Editing a minibinder against RecO

The target is the DNA repair protein RecO from Bacillota: MGLYTTEAVVVGYRDLGEADRILTLFSPERGKIHAVARGVRRPRSPLMAGTQLFSYSKFLLVEGRNLDSISQCELKESFFRIREDLDRMAYGSYFAELLRISTRESEKSEELFRFFMKVLYLLQVWEDLEFMARIFELKLMALQGYTPQLSHCVNCRNDELKEIRFSHALGGILCEKCRGSDEKSVVISRAVLMMMRRMLKGKFEDLAKLKVEDGVKEELKAVLTGFVLHHMERKPRTLRFLDDIAKISHK

The starting binder is: DEIEEVFNMSDEEIENEKDLQALYKMLELLYEKLKQLLKTGGSEDEVDKAIHKIMVTKERILDVEKSN

A model of the two together, with the target as the first chain:
């Protein structure tokens, strides 16, 4: 049974009994870690500050068979501005859940860690949170090896499409002639295709200044959230709550 | 202006600041810079610099708070 240290971000938690929590941590060196924070729910727990959702901390851990234990933590960044805003908290929770369900146990990825950390910093100040979610979904899918084919029909490679369909199952656009390859494919507008191409190639900095009309955002959600849902092992629990918040939120 | 002064401070200058009120003001200005860069289309390097300065400032705040 070994002691080890790692920096990690808290990407999930659940209560355990009356005083404890089980955390899901994401570490660039160790990937996804499940660890118990004992006594953390007690009023004066020394672990409280460093174990909140989105907290980035240095952890001292005791390695266990199925579940590690947090011995100490040193908070480095709380991302408190996310937790102060209901909309930002909801989107952050959705992003963290997608990260949790799209990653394998102990599969390290420094690139994915840097991506998520940048997302958390930007989430504190980003204006159009719904559009940010579409960017997150597309970039996460690309990082996980599901880059959609947007240049030509994914079946026949024709690049002159009159009617454009998107196939979640095939991970790309389909022309009319290849509709039979996926009867569940959905028609998308050329505007949405062009926006998806721009989002795939663009950095967050380039995309942040765009003003995206509500109709285009609705189409993007149908395509991109559907794409995410098709490839995830389970449906995100935060998606329904996020949809409810988006309907009553002032954007 | 104040925002550009903080944005252009070196890491060493931030790490030497001892006044918590000054550090919290610097942090506020850096978040304003980050927001400004996103609105005006700042470069990736500028956004990453702002994020880096926020990290350094927060680390310094935590260190000063431990000492007090």
């Amino acid at each position: 049974m070994g002691l080890y240290t790692t920096e990690a971000v808290v990407v999930g938690y659940r209560d355990l009994g009356e005083a404890d929590r089980i955390l899901t941590l994401f570490s660039p060196e160790r990937g996804k870690i499940h660890a118990v924070a004992r006594g953390v729910r007690r009023p004066r727990s020394p672990l409280m500050a460093g174990t909140q959702l989105f907290s980035y901390s240095k952890f001292l851990l005791v390695e266990g068979r199925n579940l590690d234990s947090i011995s100490q933590c040193e908070l480095k960044e709380s991302f408190f501005r996310i937790r102060e805003d209901l909309d930002r908290m909801a989107y952050g929770s959705y992003f963290a859940e997608l990260l949790r369900i799209s990653t394998r146990e102990s599969e390290k990825s420094e690139e994915l860690f840097r991506f998520f950390m940048k997302v958390l910093y930007l989430l504190q100040v980003w204006e159009d949170l719904e559009f940010m979610a579409r960017i997150f979904e597309l970039k996460l899918m690309a990082l996980q090896g599901y880059t959609p084919q947007l240049s030509h029909c994914v079946n026949c490679r024709n690049d002159e499409l009159k009617e454009i369909r998107f196939s979640h199952a095939l991970g790309g656009i389909l022309c009319e002639k290849c509709r039979g390859s996926d009867e569940k494919s959905v028609v998308i507008s050329r505007a949405v295709l062009m926006m998806m191409r721009r989002m795939l190639k663009g950095k967050f900095e380039d995309l942040a200044k765009l003003k995206v009309e509500d109709g285009v955002k609705e189409e993007l959600k149908a395509v991109l959230t559907g794409f995410v849902l098709h490839h995830m092992e389970r449906k995100p629990r935060t998606l329904r709550f996020l949809d409810d918040i988006a309907k009553i939120s002032h954007k | 202006d104040e925002i550009e002064e903080v944005f252009n401070m070196s890491d060493e200058e931030i790490e030497n600041e001892k006044d918590l009120q000054a550090l919290y003001k610097m942090l506020e200005l850096l978040y304003e810079k980050l927001k400004q860069l996103l609105k005006t289309g700042g470069s990736e390097d500028e956004v990453d610099k702002a994020i880096h300065k926020i990290m350094v400032t927060k680390e310094r705040i935590l260190d000063v708070e431990k000492s007090n």

Every structure and outcome here comes from prediction, with nothing measured in the laboratory.

1. Q: Glu44, in the binder's fourth helix, forms salt bridges with RecO's Lys118 and Lys203 and lies against its like-charged Glu205. How does E44L compare with the parent, meaning the best design so far? A: It ranks far lower, and the parent stays. The binder no longer has a reliable predicted placement. Leucine removes the repulsion from Glu205, but the two salt bridges probably matter more.

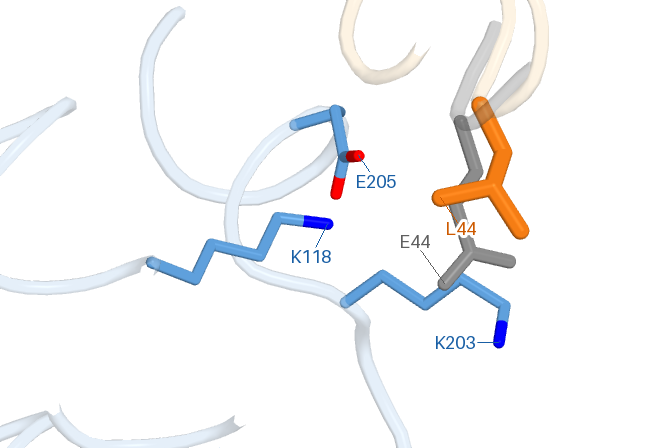
E44L beside RecO's Lys118, Lys203 and Glu205, with the old side chain gray, the new one orange and target residues blue. Here and below, any dashes link polar atoms that lie close in one sampled model; a bond that most other predictions lack is treated as absent in the text.

2. Q: The binder's Val47, in the same helix, rests against RecO's Glu205. What does V47S do? A: It ranks higher and becomes the parent. Ser47 keeps the contact and adds a hydrogen bond, so a hydroxyl likely suits this carboxylate better than a hydrocarbon does. Elsewhere, the binder's Leu34 gains contact with RecO's Leu122, Leu38 reaches Glu205, and Glu59 forms a salt bridge with Lys76.

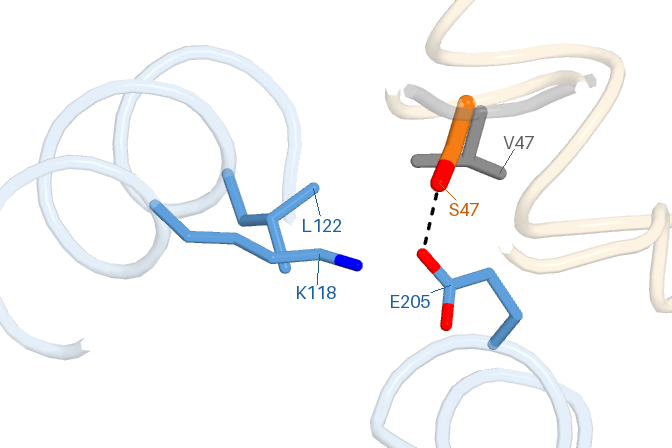
V47S with RecO's Lys118, Leu122 and Glu205.

3. Q: Leu38, in the binder's third helix, touches RecO's Leu122, Glu205 and Ala208. How does L38E fare? A: The result is a large predicted loss, and the edit is dropped. How the two proteins meet becomes uncertain. Glutamate probably pays for bringing a charge into a largely nonpolar spot, with another acid alongside.

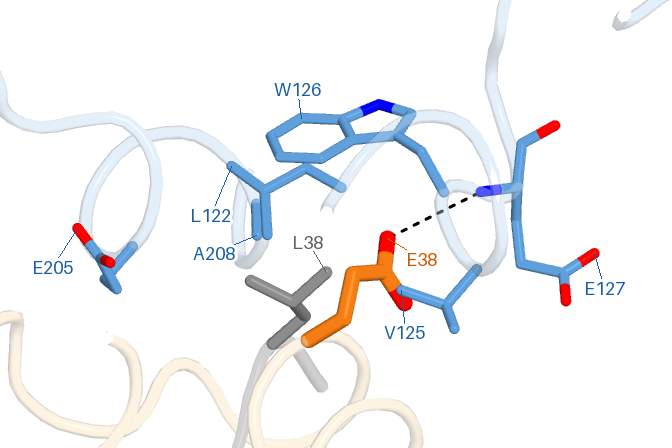
L38E with RecO's Leu122, Val125, Trp126, Glu127, Glu205 and Ala208.

4. Q: Gly42, in the loop between the binder's third and fourth helices, only grazes RecO's Glu205. What follows from G42K? A: It ranks far worse and is set aside. Lys42 also just grazes Glu205, so the contacts do not explain the loss. The turn may need a backbone shape that glycine adopts more easily.

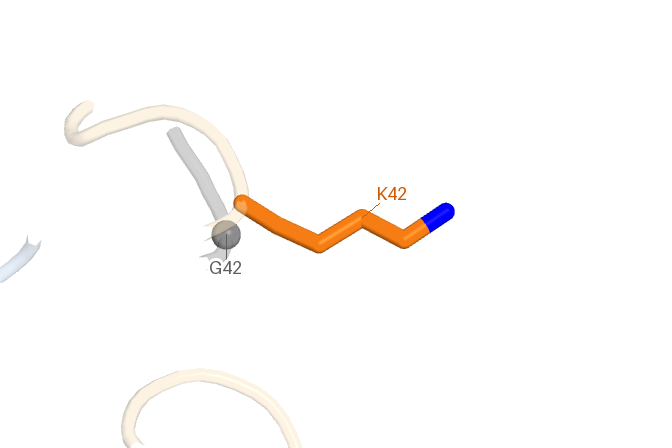
G42K, with no target residue near enough to draw.

5. Q: Lys39, in the binder's third helix, makes a salt bridge with RecO's Glu127. How does K39Q compare? A: It ranks about level, and the parent keeps Lys39. Gln39 hydrogen-bonds to Glu127, while the binder's Lys35 gains contact with RecO's Val125. A neutral hydrogen-bond donor seems able to stand in for the charge here.

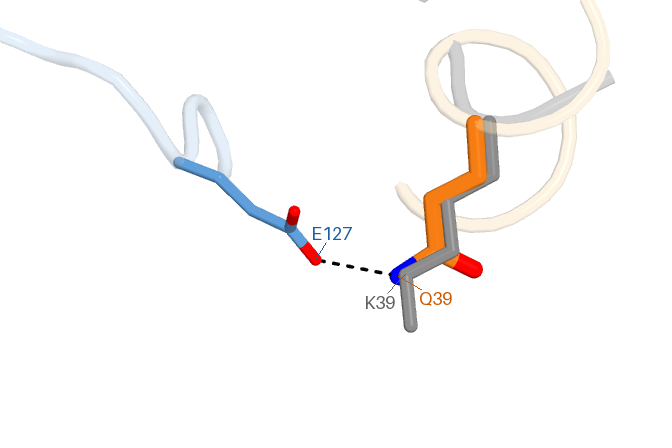
K39Q with RecO's Glu127.

6. Q: Gln21, in the binder's third helix, has no lasting contact with RecO. What comes of Q21E? A: A predicted gain makes this the new parent, carrying both Ser47 and Glu21. Glu21 has no lasting target contact either, so interface contacts offer no explanation. An effect on the binder's own helix or overall charge is possible.

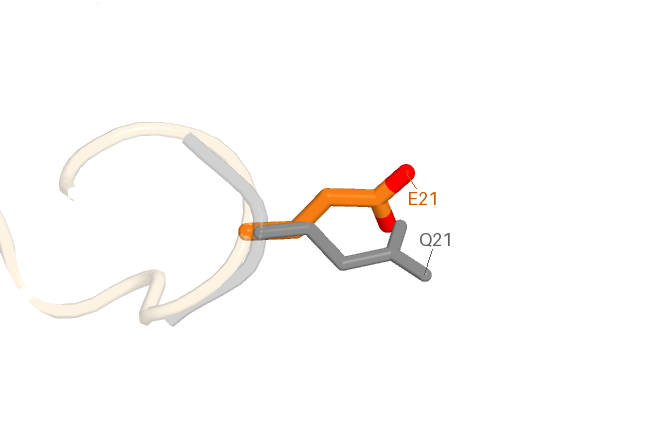
Q21E, with no target residue near enough to draw.

7. Q: Ile54, in the binder's fourth helix, sits against RecO's Tyr121 in the current parent. How does I54K rank? A: It ranks far lower, so isoleucine stays. The prediction settles on no dependable arrangement of the complex. The aromatic ring likely needs a hydrophobic neighbor, and lysine's charge would be costly to shield from water.

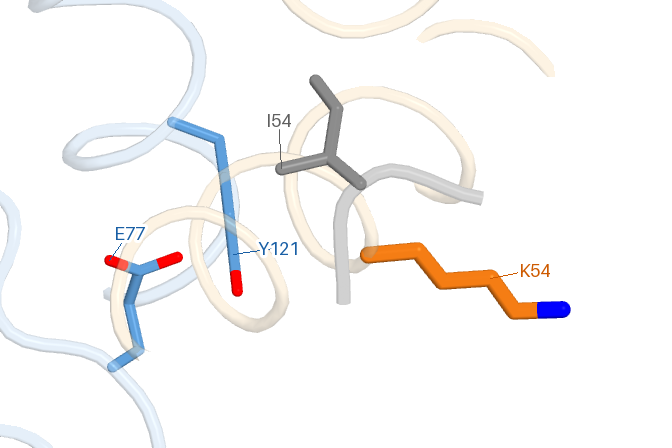
I54K laid onto the parent's pose, with RecO's Glu77 and Tyr121.

8. Q: The binder's Lys58, a turn further along, lies against RecO's Glu77 and forms a salt bridge with it. What is the effect of K58F? A: The predicted loss is large, and the edit is discarded. The binder's position on RecO becomes doubtful. Phenylalanine cannot pair with a carboxylate, and its rigid ring is probably a poor substitute for lysine's flexible chain.

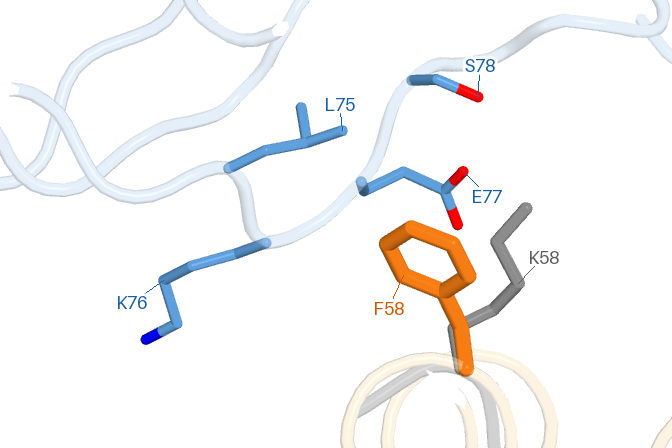
K58F laid onto the parent's pose, with RecO's Leu75, Lys76, Glu77 and Ser78.

9. Q: The binder's Glu44 still bridges RecO's Lys118 and Lys203, next to Glu205. What happens with E44Q? A: It ranks far worse, leaving the parent unchanged. Gln44 still touches Lys203 and Glu205, but both salt bridges are gone. Because glutamine is nearly the same shape as glutamate, the comparison points to the negative charge as the important feature.

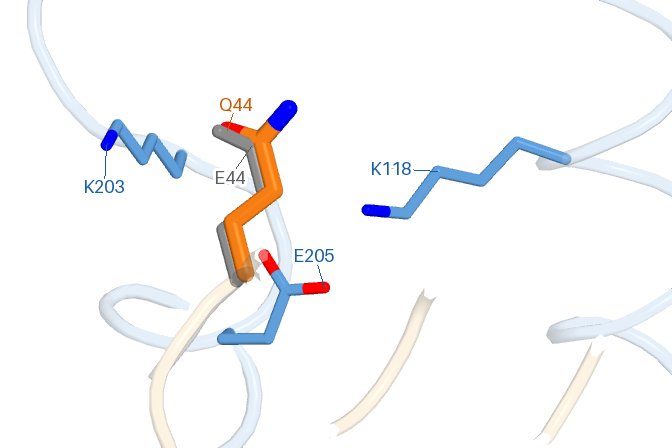
E44Q with RecO's Lys118, Lys203 and Glu205.

10. Q: Asp48, one turn along the binder's fourth helix, also pairs with RecO's Lys118 and sits near Glu205. Where does D48Q land? A: It ranks far lower and is not kept. Gln48 makes only a glancing contact with Lys118. The salt bridge apparently outweighs any repulsion from Glu205, although glutamine's extra length could also contribute.

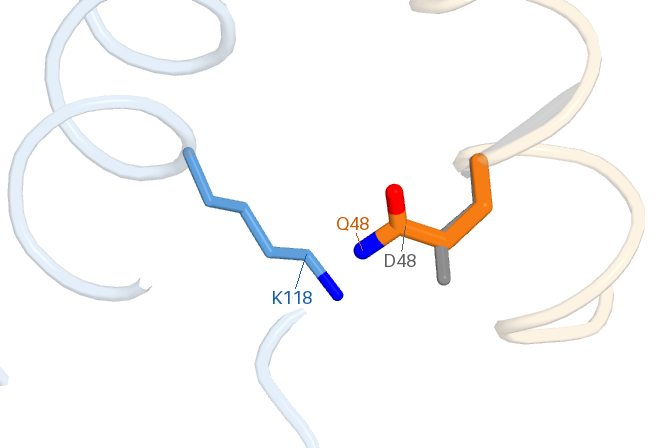
D48Q with RecO's Lys118.

11. Q: The binder's Leu38 now touches RecO's Trp126 as well as Leu122, Glu205 and Ala208. How does L38Y do? A: It brings a large predicted loss, and leucine remains. No trustworthy binding arrangement emerges. Tyrosine may be too bulky; together with L38E, this suggests that the site selects for both leucine's size and its nonpolar character.

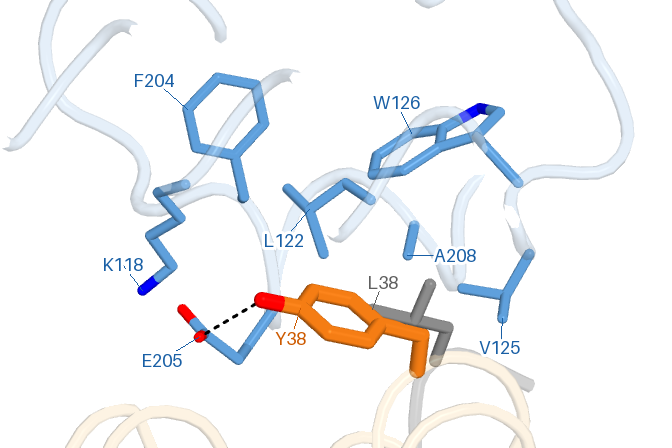
L38Y with RecO's Lys118, Leu122, Val125, Trp126, Phe204, Glu205 and Ala208.

12. Q: Met55, in the binder's fourth helix, leans on RecO's Tyr121. What does M55Y change? A: The design ranks worse, so methionine stays. Tyr55 contacts RecO's Tyr56 and Lys76 instead of Tyr121. Flexible methionine probably fits against that ring in a way the stiffer tyrosine cannot, and the new contacts do not appear to compensate.

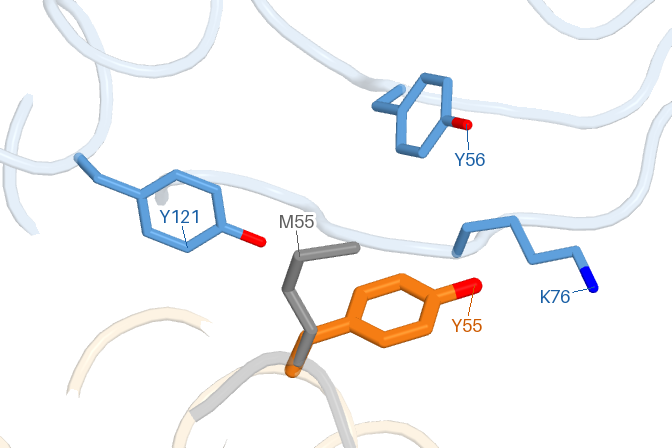
M55Y with RecO's Tyr56, Lys76 and Tyr121.

13. Q: Tyr31, in the binder's third helix, rests on RecO's Arg81 and Gln124 and hydrogen-bonds to the latter. How does Y31K fare? A: It ranks far lower and is dropped. The model cannot place the binder with any certainty. Losing the broad ring and its hydroxyl is the likely cause, and a positive charge near Arg81 may add to the cost.

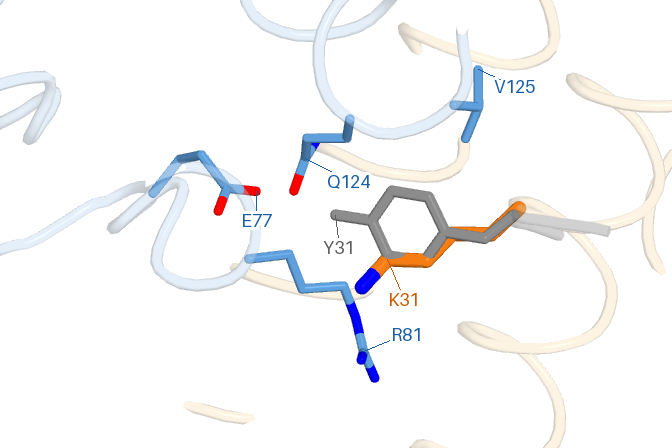
Y31K with RecO's Glu77, Arg81, Gln124 and Val125.

14. Q: The binder's Leu34, a turn further on, contacts RecO's Leu122 and Val125. What results from L34M? A: It is a predicted loss, and the parent stands. Met34 keeps both contacts and reaches Tyr121, while the binder's Glu28 gains a salt bridge with RecO's Arg81. However, the binder's Ile54 loses touch with Tyr121. The longer side chain may disturb the fit around that ring, so added contacts need not mean a better design.

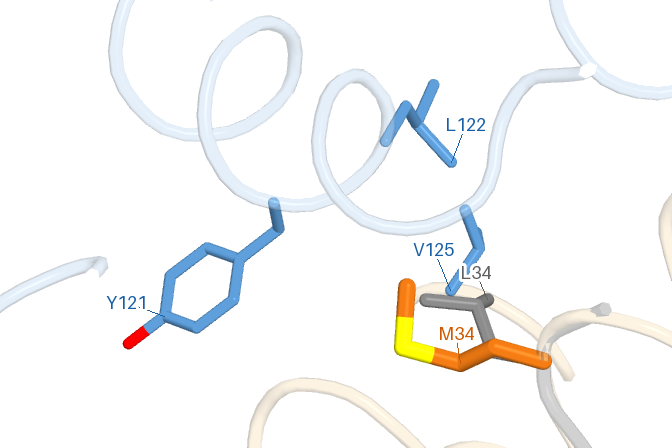
L34M with RecO's Tyr121, Leu122 and Val125.

15. Q: The binder's Tyr31 still lies against RecO's Arg81 and Gln124, with its hydrogen bond to Gln124. What about Y31S? A: This ranks far worse, and tyrosine is retained. Ser31 merely brushes RecO's Val125. A hydroxyl alone seems insufficient without the ring to supply reach and surface, which also fits the result with lysine.

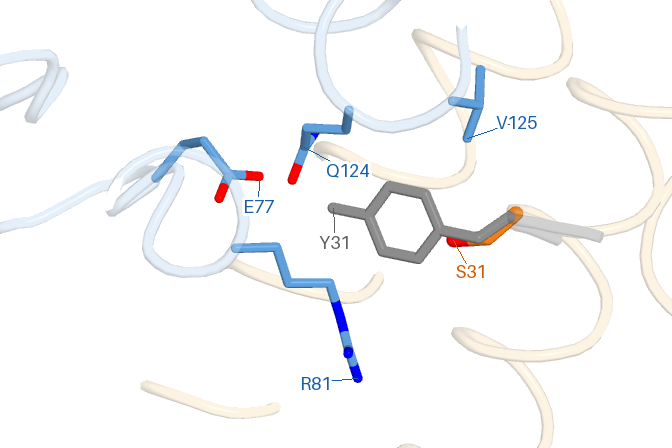
Y31S with RecO's Glu77, Arg81, Gln124 and Val125.

16. Q: The binder's Glu44 pairs with RecO's Lys118 and Lys203 while bordering the acidic Glu205. How does E44R compare? A: The predicted loss is large, and the parent is kept. Arg44 touches Lys203 and Glu205 but forms no salt bridge, and it puts a positive charge near Lys118. Leucine, glutamine and arginine all remove the acid, which is probably why all three rank so much lower.

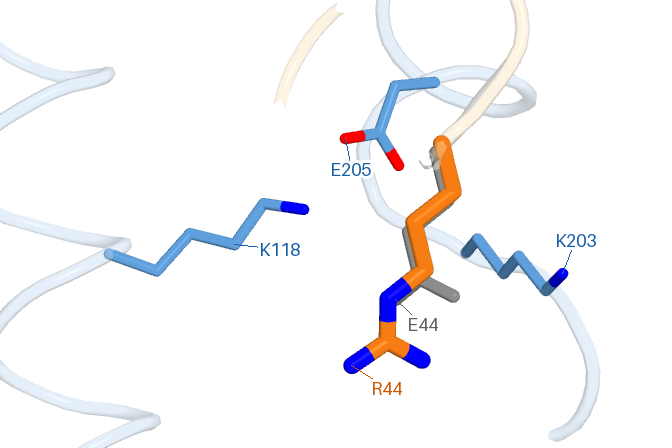
E44R with RecO's Lys118, Lys203 and Glu205.

The best design overall is the parent from round 6, which carries V47S and Q21E. It ranks far higher than the start, and its interface is predicted with confidence.

Its sequence is: DEIEEVFNMSDEEIENEKDLEALYKMLELLYEKLKQLLKTGGSEDESDKAIHKIMVTKERILDVEKSN

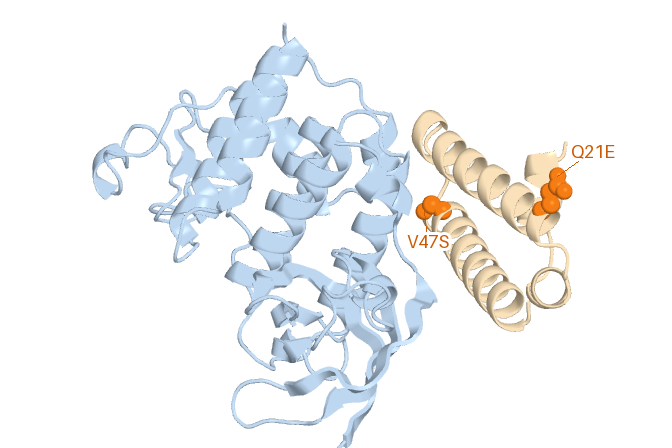
The final complex, with RecO pale blue, the binder pale orange and the side chains that differ from the start as orange spheres.

What does RecO want from a binder? The predictions favor a closely fitted hydrophobic center: the binder's Leu34 and Leu38 around RecO's Leu122, Val125, Trp126 and Ala208, and Ile54 and Met55 against Tyr121. The binder's Tyr31 extends this surface with a ring and a hydrogen bond at RecO's Arg81 and Gln124.

Around that center, they favor complementary polar groups: acids at binder positions 44 and 48 for RecO's Lys118 and Lys203, a small hydroxyl at 47 for Glu205, and lysine at 58 for Glu77. Position 39 accepts lysine or glutamine opposite Glu127. Away from direct contact, glutamate at 21 and glycine at 42 are preferred, for reasons that remain unclear. The binder's Ile51, Leu62 and Lys66 meet RecO's Tyr121, Lys76 and Glu74 respectively, but were never varied.

The predictions disfavor charges in the hydrophobic center, longer or bulkier replacements at 34, 38 and 55, loss of the ring at 31, and removal of the charges at 44, 48 and 58.